The starting design was an antibody Fv of 225 residues, modelled against a DUF2249 domain-containing protein from Nitrososphaerota. The target sequence may represent just one domain of that protein.

Target: MRIVTKESSDILSELKRLVGAYGEILEEYGGFAIKIIDERKFPWPDVCQLLLRLNHEVWIERRGDGLYMVSKPVSD

Starting design: VH: DVQLQESGPGLVKPSQSLSLTCTVTGYSSTSYSLSNWIRQFPGNELEWMGYINDDENTRYNPSLKSRISITRDTSKNQFFLQLNPVTTEDTATYYCARFDIPELYFDYWGQGTLVTVSA VL: DIKMTQSPSLMSASPGEKVTMTCSASSSVRIFYWYQQKPRSSPKPWIYLTSNLASGVPARFSGSGSGTSYSLTISSMEAEDAATYYCQQWHRNIFTFGAGTKLEIK

Predicted structure:
């Protein structure tokens, strides 16, 4: 179970708006794990910009069920 | 269009501090980018050194973390590199470069400035 | 500790030949780039996000790859394509360049 603040909820809503049907978003350890559903239509620049404005590290990794864009706060 | 220009001393003695300035001119409608220092060694190897963003948050190459500082002066459209202390292995051409977030690549580079570290 | 290996370090091609150079990483990556550099000039963005051509790049260039292995291809070599090409990746906001492939015209 994660605790969702109003600020976190606003960011999650914006991420959902950006990714639409092309991704699925989970909150993880102060950051996000965004499953990439359609690599060709996934809005890489907009998502990266949002995560970088939060001062998150951003990377891509493959998990058992697919490809993810992952972020977490730089200073933990 | 955006232009970047490096300036600073071309010769520095070992154990001293290297200080460079990048001056940014021109207007861009791009809202967000990272201001970077990248160097190229005499053998042509490129090394990203670090960046500073508009909020003054920094990220550094782990290999340089104890020696590097990047700062900025938004009122003058400038950002700065400090590398201290230097050795002869820091001899390189130093570039400042913009990493453009909408495009997600280094779209503008300065012309580079050669810094020689020699006794 | 991500290590990138570009291969070959030096190659030559005649006009019209197909050229392929490769870049591999010690771990899996997805955010991958190529830059072109000519003597006495700064690097220029060439290919971004693995396969997209930067502005002004001729259509004879293409990029491909996934995981740990990426390539840049020129379908038909032109004299103006002689340059050094660097691959570059982005991981956890750290940028790492390959050592470069120098491409010469025969």
């Amino acid at each position: 179970m994660r605790i969702v603040t109003k600020e976190s909820s606003d960011i999650l809503s914006e991420l959902k708006r950006l990714v639409g049907a092309y991704g699925e978003i989970l909150e993880e350890y102060g950051g996000f794990a965004i499953k990439i559903i359609d690599e060709r239509k996934f809005p890489w620049p907009d998502v990266c910009q949002l995560l970088l404005r939060l001062n998150h590290e951003v990377w891509i990794e493959r998990r058992g069920d697919g490809l993810y864009m992952v972020s977490k706060p730089v200073s933990d | 269009d955006v232009q970047l220009q490096e300036s600073g001393p071309g010769l520095v003695k070992p154990s001293q501090s290297l200080s460079l300035t990048c001056t940014v001119t021109g207007y861009s409608s791009t809202s967000y980018s990272l201001s970077n220092w990248i160097r190229q060694f005499p053998g042509n190897e490129l090394e990203w050194m670090g960046y500073i963003n508009d909020d003054e948050n920094t990220r550094y190459n782990p290999s340089l973390k104890s020696r590097i500082s990047i700062t900025r002066d938004t009122s003058k459209n400038q950002f700065f590199l400090q590398l201290n202390p230097v050795t002869t292995e820091d001899t390189a051409t130093y570039y400042c470069a913009r990493f453009d977030i909408p495009e997600l690549y280094f779209d503008y580079w300065g012309q580079g400035t050669l810094v020689t570290v020699s006794a | 500790d991500i290590k990138m290996t570009q291969s070959p370090s030096l190659m030559s091609a005649s006009p019209g030949e197909k050229v392929t150079m490769t870049c591999s990483a010690s771990s899996s990556v997805r955010i991958f780039y190529w830059y072109q550099q000519k003597p006495r000039s700064s690097p220029k963005p060439w290919i971004y996000l693995t396969s997209n051509l930067a502005s002004g790049v001729p259509a004879r260039f293409s990029g491909s790859g996934s995981g740990t292995s990426y390539s840049l291809t020129i379908s038909s070599m032109e004299a103006e394509d002689a340059a050094t090409y660097y691959c570059q990746q982005w991981h956890r906001n750290i940028f790492t360049f390959g050592a470069g492939t120098k491409l010469e015209i025969k």

Numbering is sequential along each chain, and binder residues are marked VH or VL. All structures and binding outcomes here were computational predictions, and none was measured.

The Fv sat across a target helix and the neighbouring strand. On the helix, VH L104 lay against W44, P45 and C48, VH I101 against Q49 and L52, VH Y32 against Q49 and R53, and VL W90 against C48 and L52. VH N57 met the target's loop residue N55.

Along the strand, VH R59 and VL R92 formed salt bridges with target E57. VL R92 and VL N93 hydrogen-bonded to the strand's backbone, VL H91 and VL R92 rested on target W59, and VL I31 touched target I60.

## Candidate 1: VH L104R

The predicted verdict on VH L104R was greatly reduced binding relative to the starting design. In CDR-H3, the leucine had covered target W44, P45 and C48, and with arginine no reliable pose emerged. This largely nonpolar patch probably offered nothing to offset burying a charge. Leucine stayed.

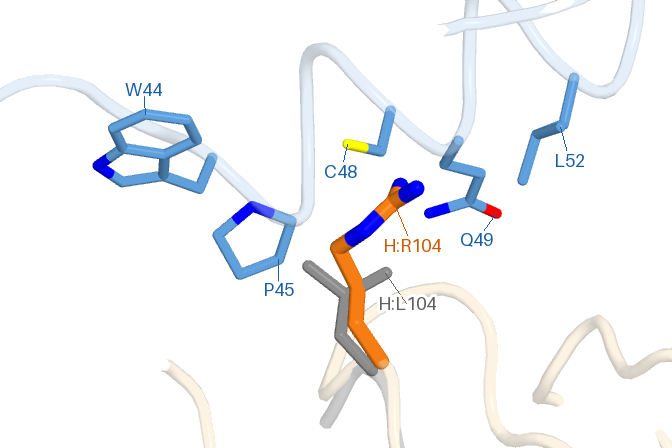
VH L104R laid onto the earlier design's pose near target W44, P45, C48, Q49 and L52, with the old side chain gray, the new one orange and target residues blue. Here and below, any dashes link polar atoms that lie close in one sampled model; the text follows the consensus of the predictions, so the two can differ.

## Candidate 2: VH R59L

With VH R59L, the binder likely ranked below the starting design. The CDR-H2 arginine had lain against target E57 and paired with its charge. Leucine cannot form that salt bridge, which may explain the result, although the variant's pose was too uncertain to read. The change was dropped.

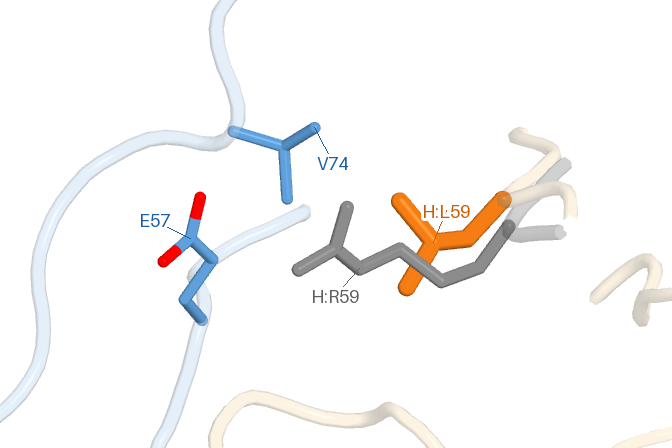
VH R59L with target E57 and V74.

## Candidate 3: VL R30F

The complex bearing VL R30F was likely much tighter than the starting one. The CDR-L1 arginine had only grazed target I60, whereas phenylalanine settled against I60, E61 and L67. A flat, nonpolar ring probably suited the isoleucine and leucine better than a flexible, charged chain. This became the best design so far.

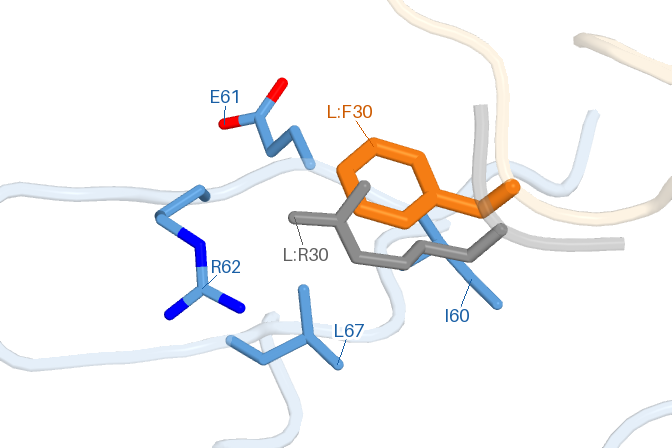
VL R30F with target I60, E61, R62 and L67.

## Candidate 4: VL H91N

The VL H91N variant was predicted to bind worse than the best design so far, and was dropped. In CDR-L3, histidine had rested on target W59, but asparagine merely brushed V58, W59 and I60. VL F30 also lost contact with target E61. The small amide probably could not replace a ring against the tryptophan.

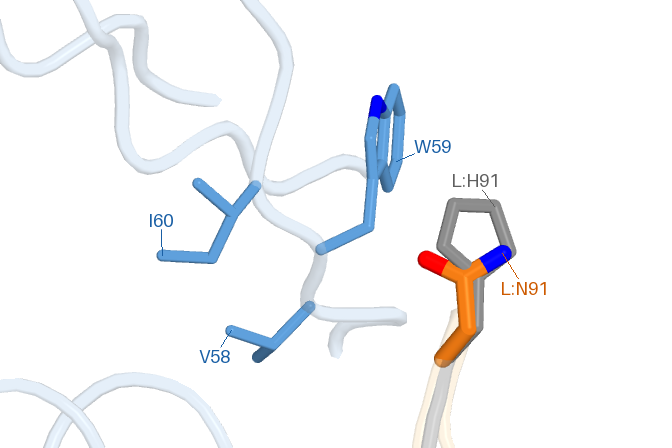
VL H91N with target V58, W59 and I60.

## Candidate 5: VH Y105R

For VH Y105R, the computed verdict was improved binding. Neither tyrosine nor arginine at this CDR-H3 position touched the target consistently, so the contacts did not explain the gain. An indirect effect on the loop was possible. The change joined VL R30F in the best design so far.

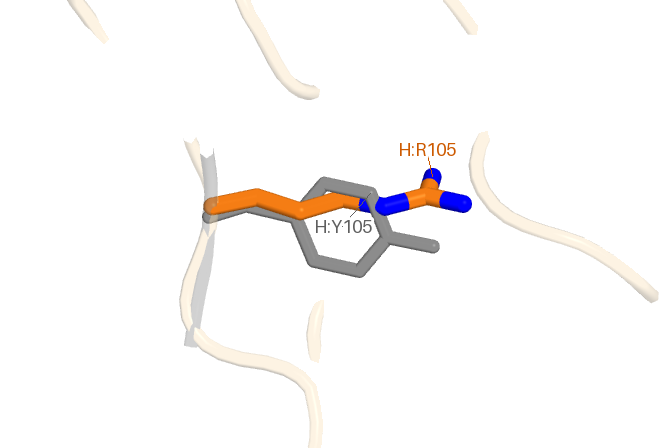
VH Y105R, with no target residue close enough to be drawn.

## Candidate 6: VL H91N

With VL H91N, now tested in the presence of VH R105, the binder likely ranked below the best design so far. Histidine's packing on target W59 again gave way to glancing contacts with V58, W59 and I60. This time VL F30 did not lose target E61, which pointed to the ring itself as the more probable cause. Histidine was retained.

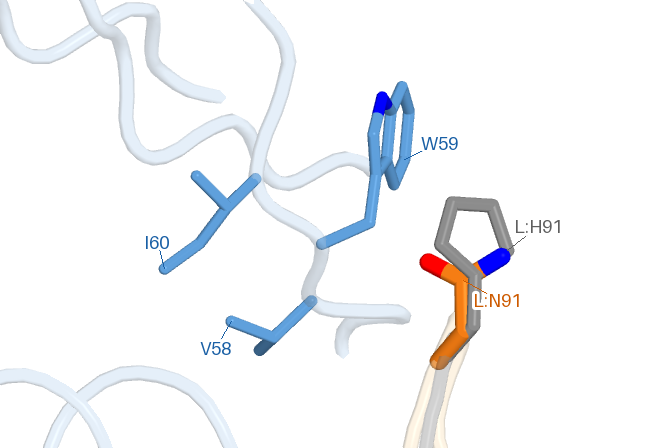
VL H91N with target V58, W59 and I60.

## Candidate 7: VL N93G

The complex formed with VL N93G was likely far looser than with the best design so far. The CDR-L3 asparagine had hydrogen-bonded to the backbone of target H56 and V58 and lain against E57. Glycine hardly reached E57 or V58.

The effects spread. VL R92 lost its backbone hydrogen bond to target V58, VH R59 shifted its packing from target E57 to V74, and VL F30 left target E61, while VH I101 picked up target C48. The amide appeared to hold the loop against the strand, and it was kept.

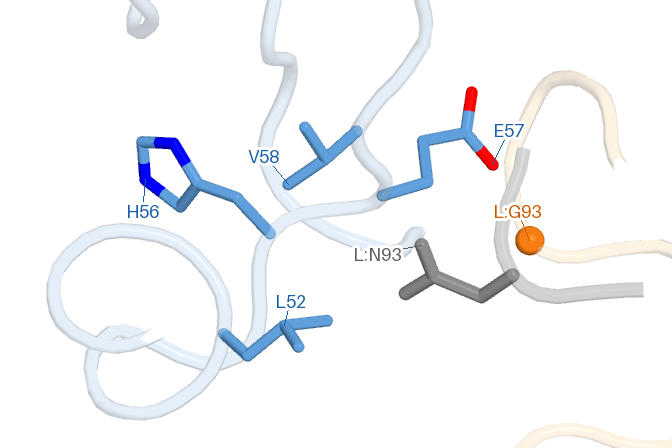
VL N93G with target L52, H56, E57 and V58.

## Candidate 8: VL R92H

The VL R92H variant showed no clear gain or loss in predicted binding. Histidine replaced the salt bridge to target E57 with a hydrogen bond, while preserving the backbone bond to V58 and the packing on W59. The salt bridge therefore seemed dispensable here, provided those other interactions remained. The best design so far kept arginine.

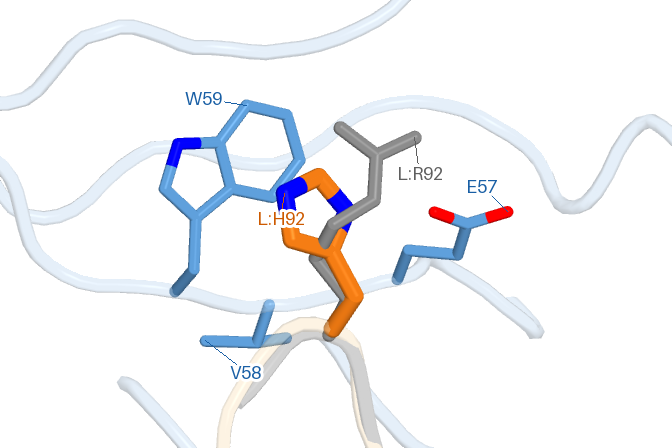
VL R92H with target E57, V58 and W59.

## Candidate 9: VH Y32S

The modelled verdict on VH Y32S was sharply reduced binding. In the best design so far, this CDR-H1 tyrosine spanned target Q49, L52 and R53, whereas serine only skimmed R53. A salt bridge between VH D55 and target R53 also disappeared, as did the contact of VL F30 with target E61. The large ring probably both covered the helix and steadied the target's arginine. Tyrosine stayed.

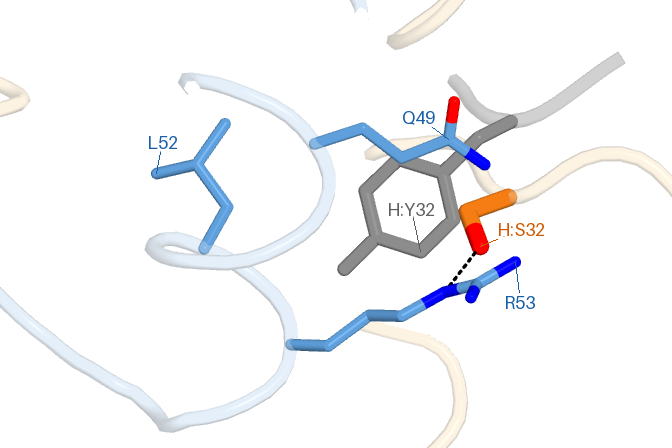
VH Y32S with target Q49, L52 and R53.

## Candidate 10: VL H91I

With VL H91I, the binder likely ranked far below the best design so far. Isoleucine made only faint contact with target V58 and W59, in place of histidine's packing on W59. VH L104 gained contact with target C48, but VH Y32 lost target L52, VH D55 its salt bridge to target R53, and VL F30 target E61.

Since both a polar amide and a branched hydrocarbon fared worse, the shape of histidine's ring may have mattered more than hydrophobicity. The change was discarded.

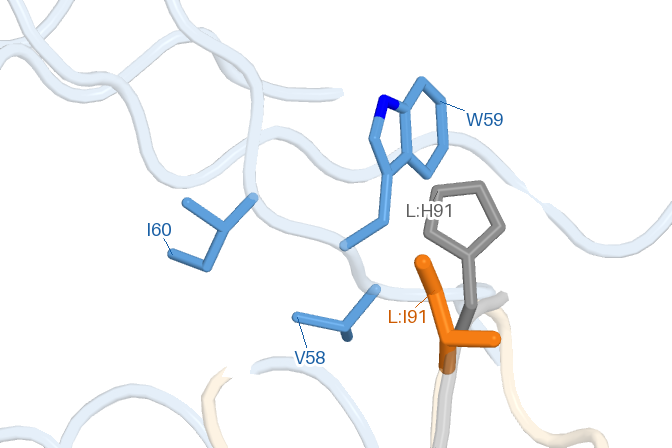
VL H91I with target V58, W59 and I60.

## Candidate 11: VL N93H

The complex carrying VL N93H was likely much looser than that of the best design so far. No dependable pose was obtained, so the new contacts were unknown. Histidine can form hydrogen bonds, but its bulkier ring may not have reproduced asparagine's fit to the backbone of target H56 and V58. Together with the glycine result, this suggested a need for the amide's particular geometry. Asparagine remained.

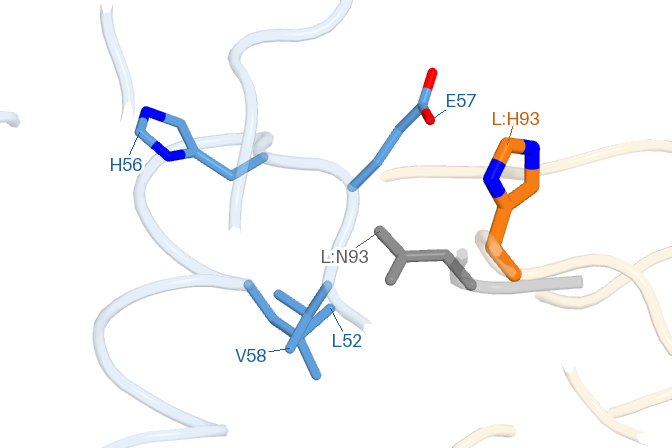
VL N93H with target L52, H56, E57 and V58.

## Candidate 12: VH N57V

The VH N57V variant was expected to bind worse than the best design so far, and was set aside. Valine lay against target N55 as the CDR-H2 asparagine had, and the only contact lost was that of VL F30 with target E61. The contacts explained little, though a polar amide may have been a better neighbour for the target's own asparagine.

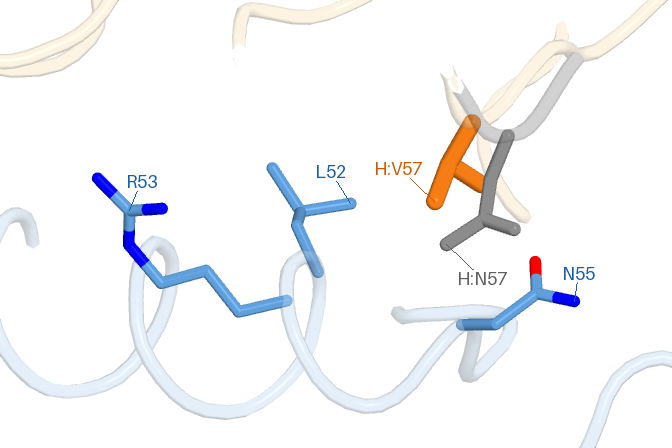
VH N57V with target L52, R53 and N55.

## Candidate 13: VH Y51R

The predicted verdict on VH Y51R was much weaker binding than the best design so far. Tyrosine and arginine at this CDR-H2 position both only grazed target L52, although VL R92 stopped packing against target E57. The direct contacts did not account for so large a drop. An extra positive charge may have been poorly tolerated beside the leucine. The change was not kept.

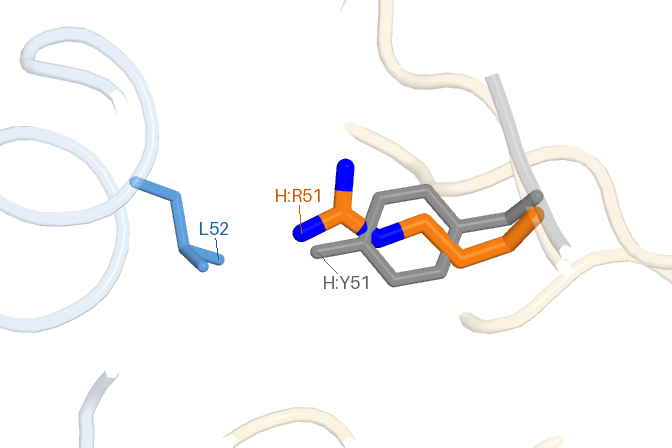
VH Y51R with target L52.

## Candidate 14: VH N57S

With VH N57S, the binder likely fell far below the best design so far. The shorter serine scarcely reached target N55. The salt bridge to target R53 passed from VH D55 to VH D54, and VH L104 gained contact with target C48. Those adjustments apparently did not make up for the lost packing, and the change was dropped.

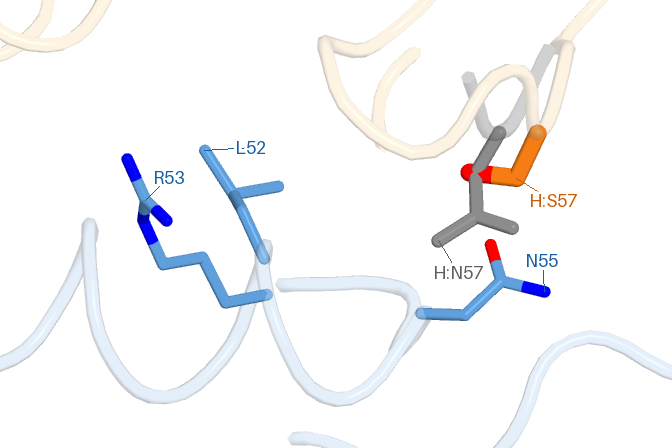
VH N57S with target L52, R53 and N55.

## Candidate 15: VH N57G

The complex with VH N57G was likely far looser than with the best design so far. Glycine was almost out of reach of target N55, and other contacts were unchanged. Valine had maintained that contact and cost less than serine or glycine, so the position seemed to need enough side chain to meet the target loop. Asparagine did best and stayed.

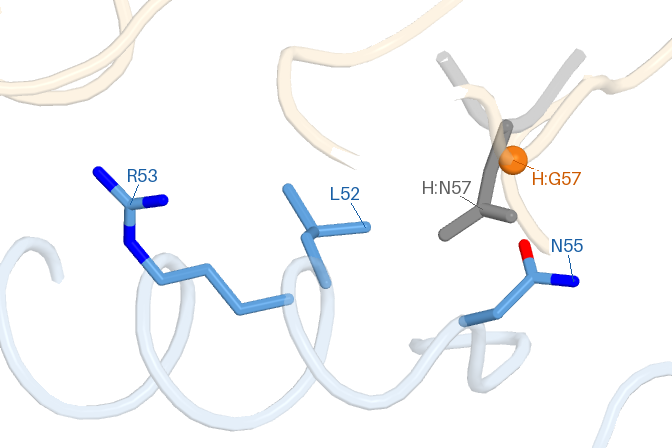
VH N57G with target L52, R53 and N55.

## Candidate 16: VL I31F

The VL I31F variant was predicted to bind better and replaced the best design so far. In CDR-L1, isoleucine had touched target I60, while phenylalanine reached both I60 and W44. The larger ring probably filled nonpolar space between strand and helix.

Nearby, VH I101 gained target P45, and VH L104 recovered its original contacts with target W44 and C48. VL W90 lost target C48, and VL F30 lost target E61. That last contact had also vanished in several poorer candidates, so it was a weak guide to the outcome.

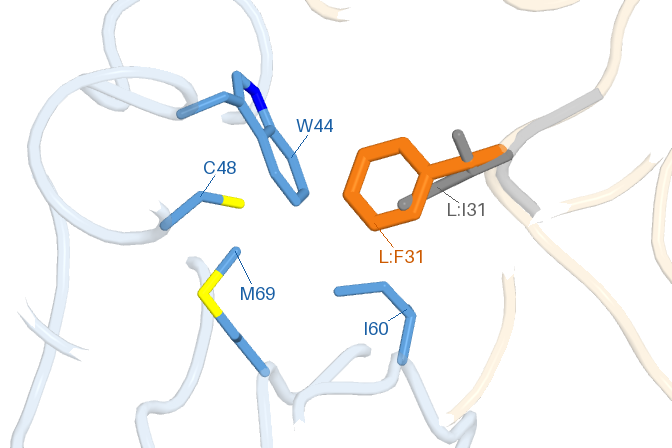
VL I31F with target W44, C48, I60 and M69.

## Candidate 17: VL F30Y

The computed verdict on VL F30Y was essentially unchanged binding. Phenylalanine by now lay against target W44, I60 and L67. Tyrosine preserved all of this and added a hydrogen bond to target E39, whose benefit may have been offset by the cost of displacing water from the polar groups. The ring seemed to be what counted, and phenylalanine was retained.

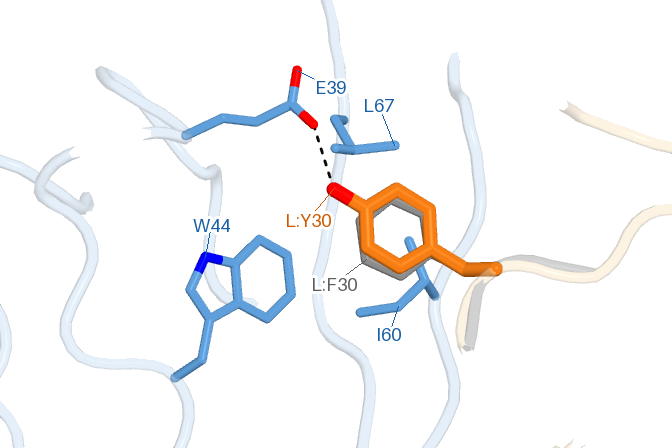
VL F30Y with target E39, W44, I60 and L67.

## Candidate 18: VH Y51Q

With VH Y51Q, the binder likely ranked alongside the best design so far. Tyrosine's marginal contact with target L52 disappeared, and glutamine made no lasting contact of its own. The earlier penalty for arginine thus probably came from its charge or length, rather than from removing the ring. The change was not carried forward.

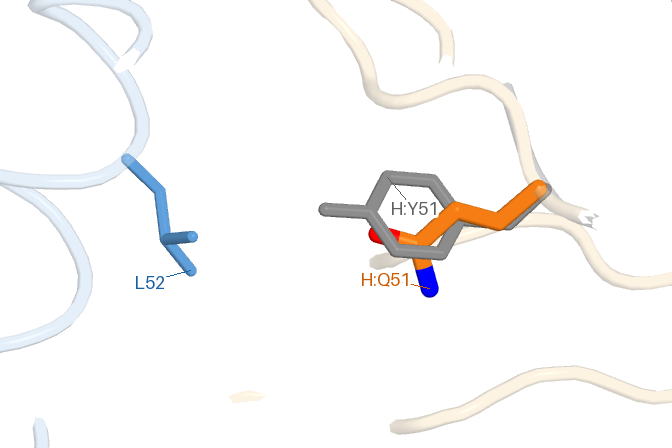
VH Y51Q with target L52.

## The final design and the target's preferences

The best design overall was candidate 16, which combined VL R30F/I31F with VH Y105R. It had a confidently modelled interface and was predicted to bind far better than the starting design.

Final design: VH: DVQLQESGPGLVKPSQSLSLTCTVTGYSSTSYSLSNWIRQFPGNELEWMGYINDDENTRYNPSLKSRISITRDTSKNQFFLQLNPVTTEDTATYYCARFDIPELRFDYWGQGTLVTVSA VL: DIKMTQSPSLMSASPGEKVTMTCSASSSVFFFYWYQQKPRSSPKPWIYLTSNLASGVPARFSGSGSGTSYSLTISSMEAEDAATYYCQQWHRNIFTFGAGTKLEIK

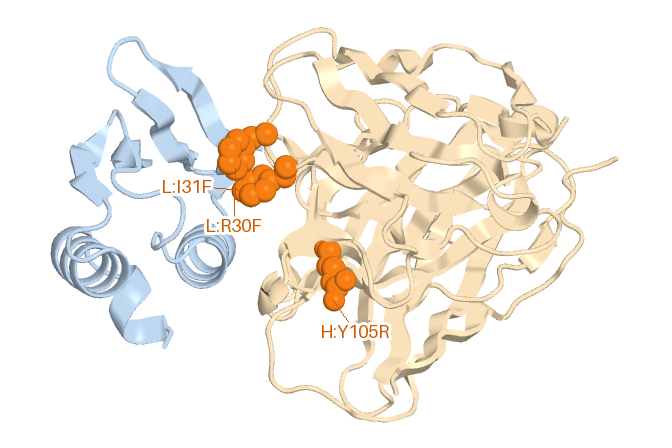
The whole final complex, with the target pale blue, the binder pale orange and the side chains that differ from the start as orange spheres.

The predictions favored aromatic cover for the target's nonpolar surface around W44, I60 and L67, supplied by phenylalanine or tyrosine at VL 30 and phenylalanine at VL 31. On the helix, they favored nonpolar leucine at VH 104 against W44, P45 and C48, and a large ring at VH 32 across Q49, L52 and R53. VH I101, VL W90 and the salt bridge from VH D55 to target R53 also contributed contacts, but those positions were never varied. Arginine at VH 105 was favored without any steady contact to explain it.

Along the target's loop and strand, the predictions favored specific shapes and polar groups: asparagine at VH 57 beside N55, arginine at VH 59 for E57, histidine at VL 91 against W59, and asparagine at VL 93 for the backbone of H56 and V58. VL 92 accepted arginine or histidine, both of which kept the backbone bond to target V58. The changes to avoid were arginine at VH 104 or VH 51, loss of the charge at VH 59, smaller side chains at VH 32 or VH 57, and every replacement tried at VL 91 or VL 93.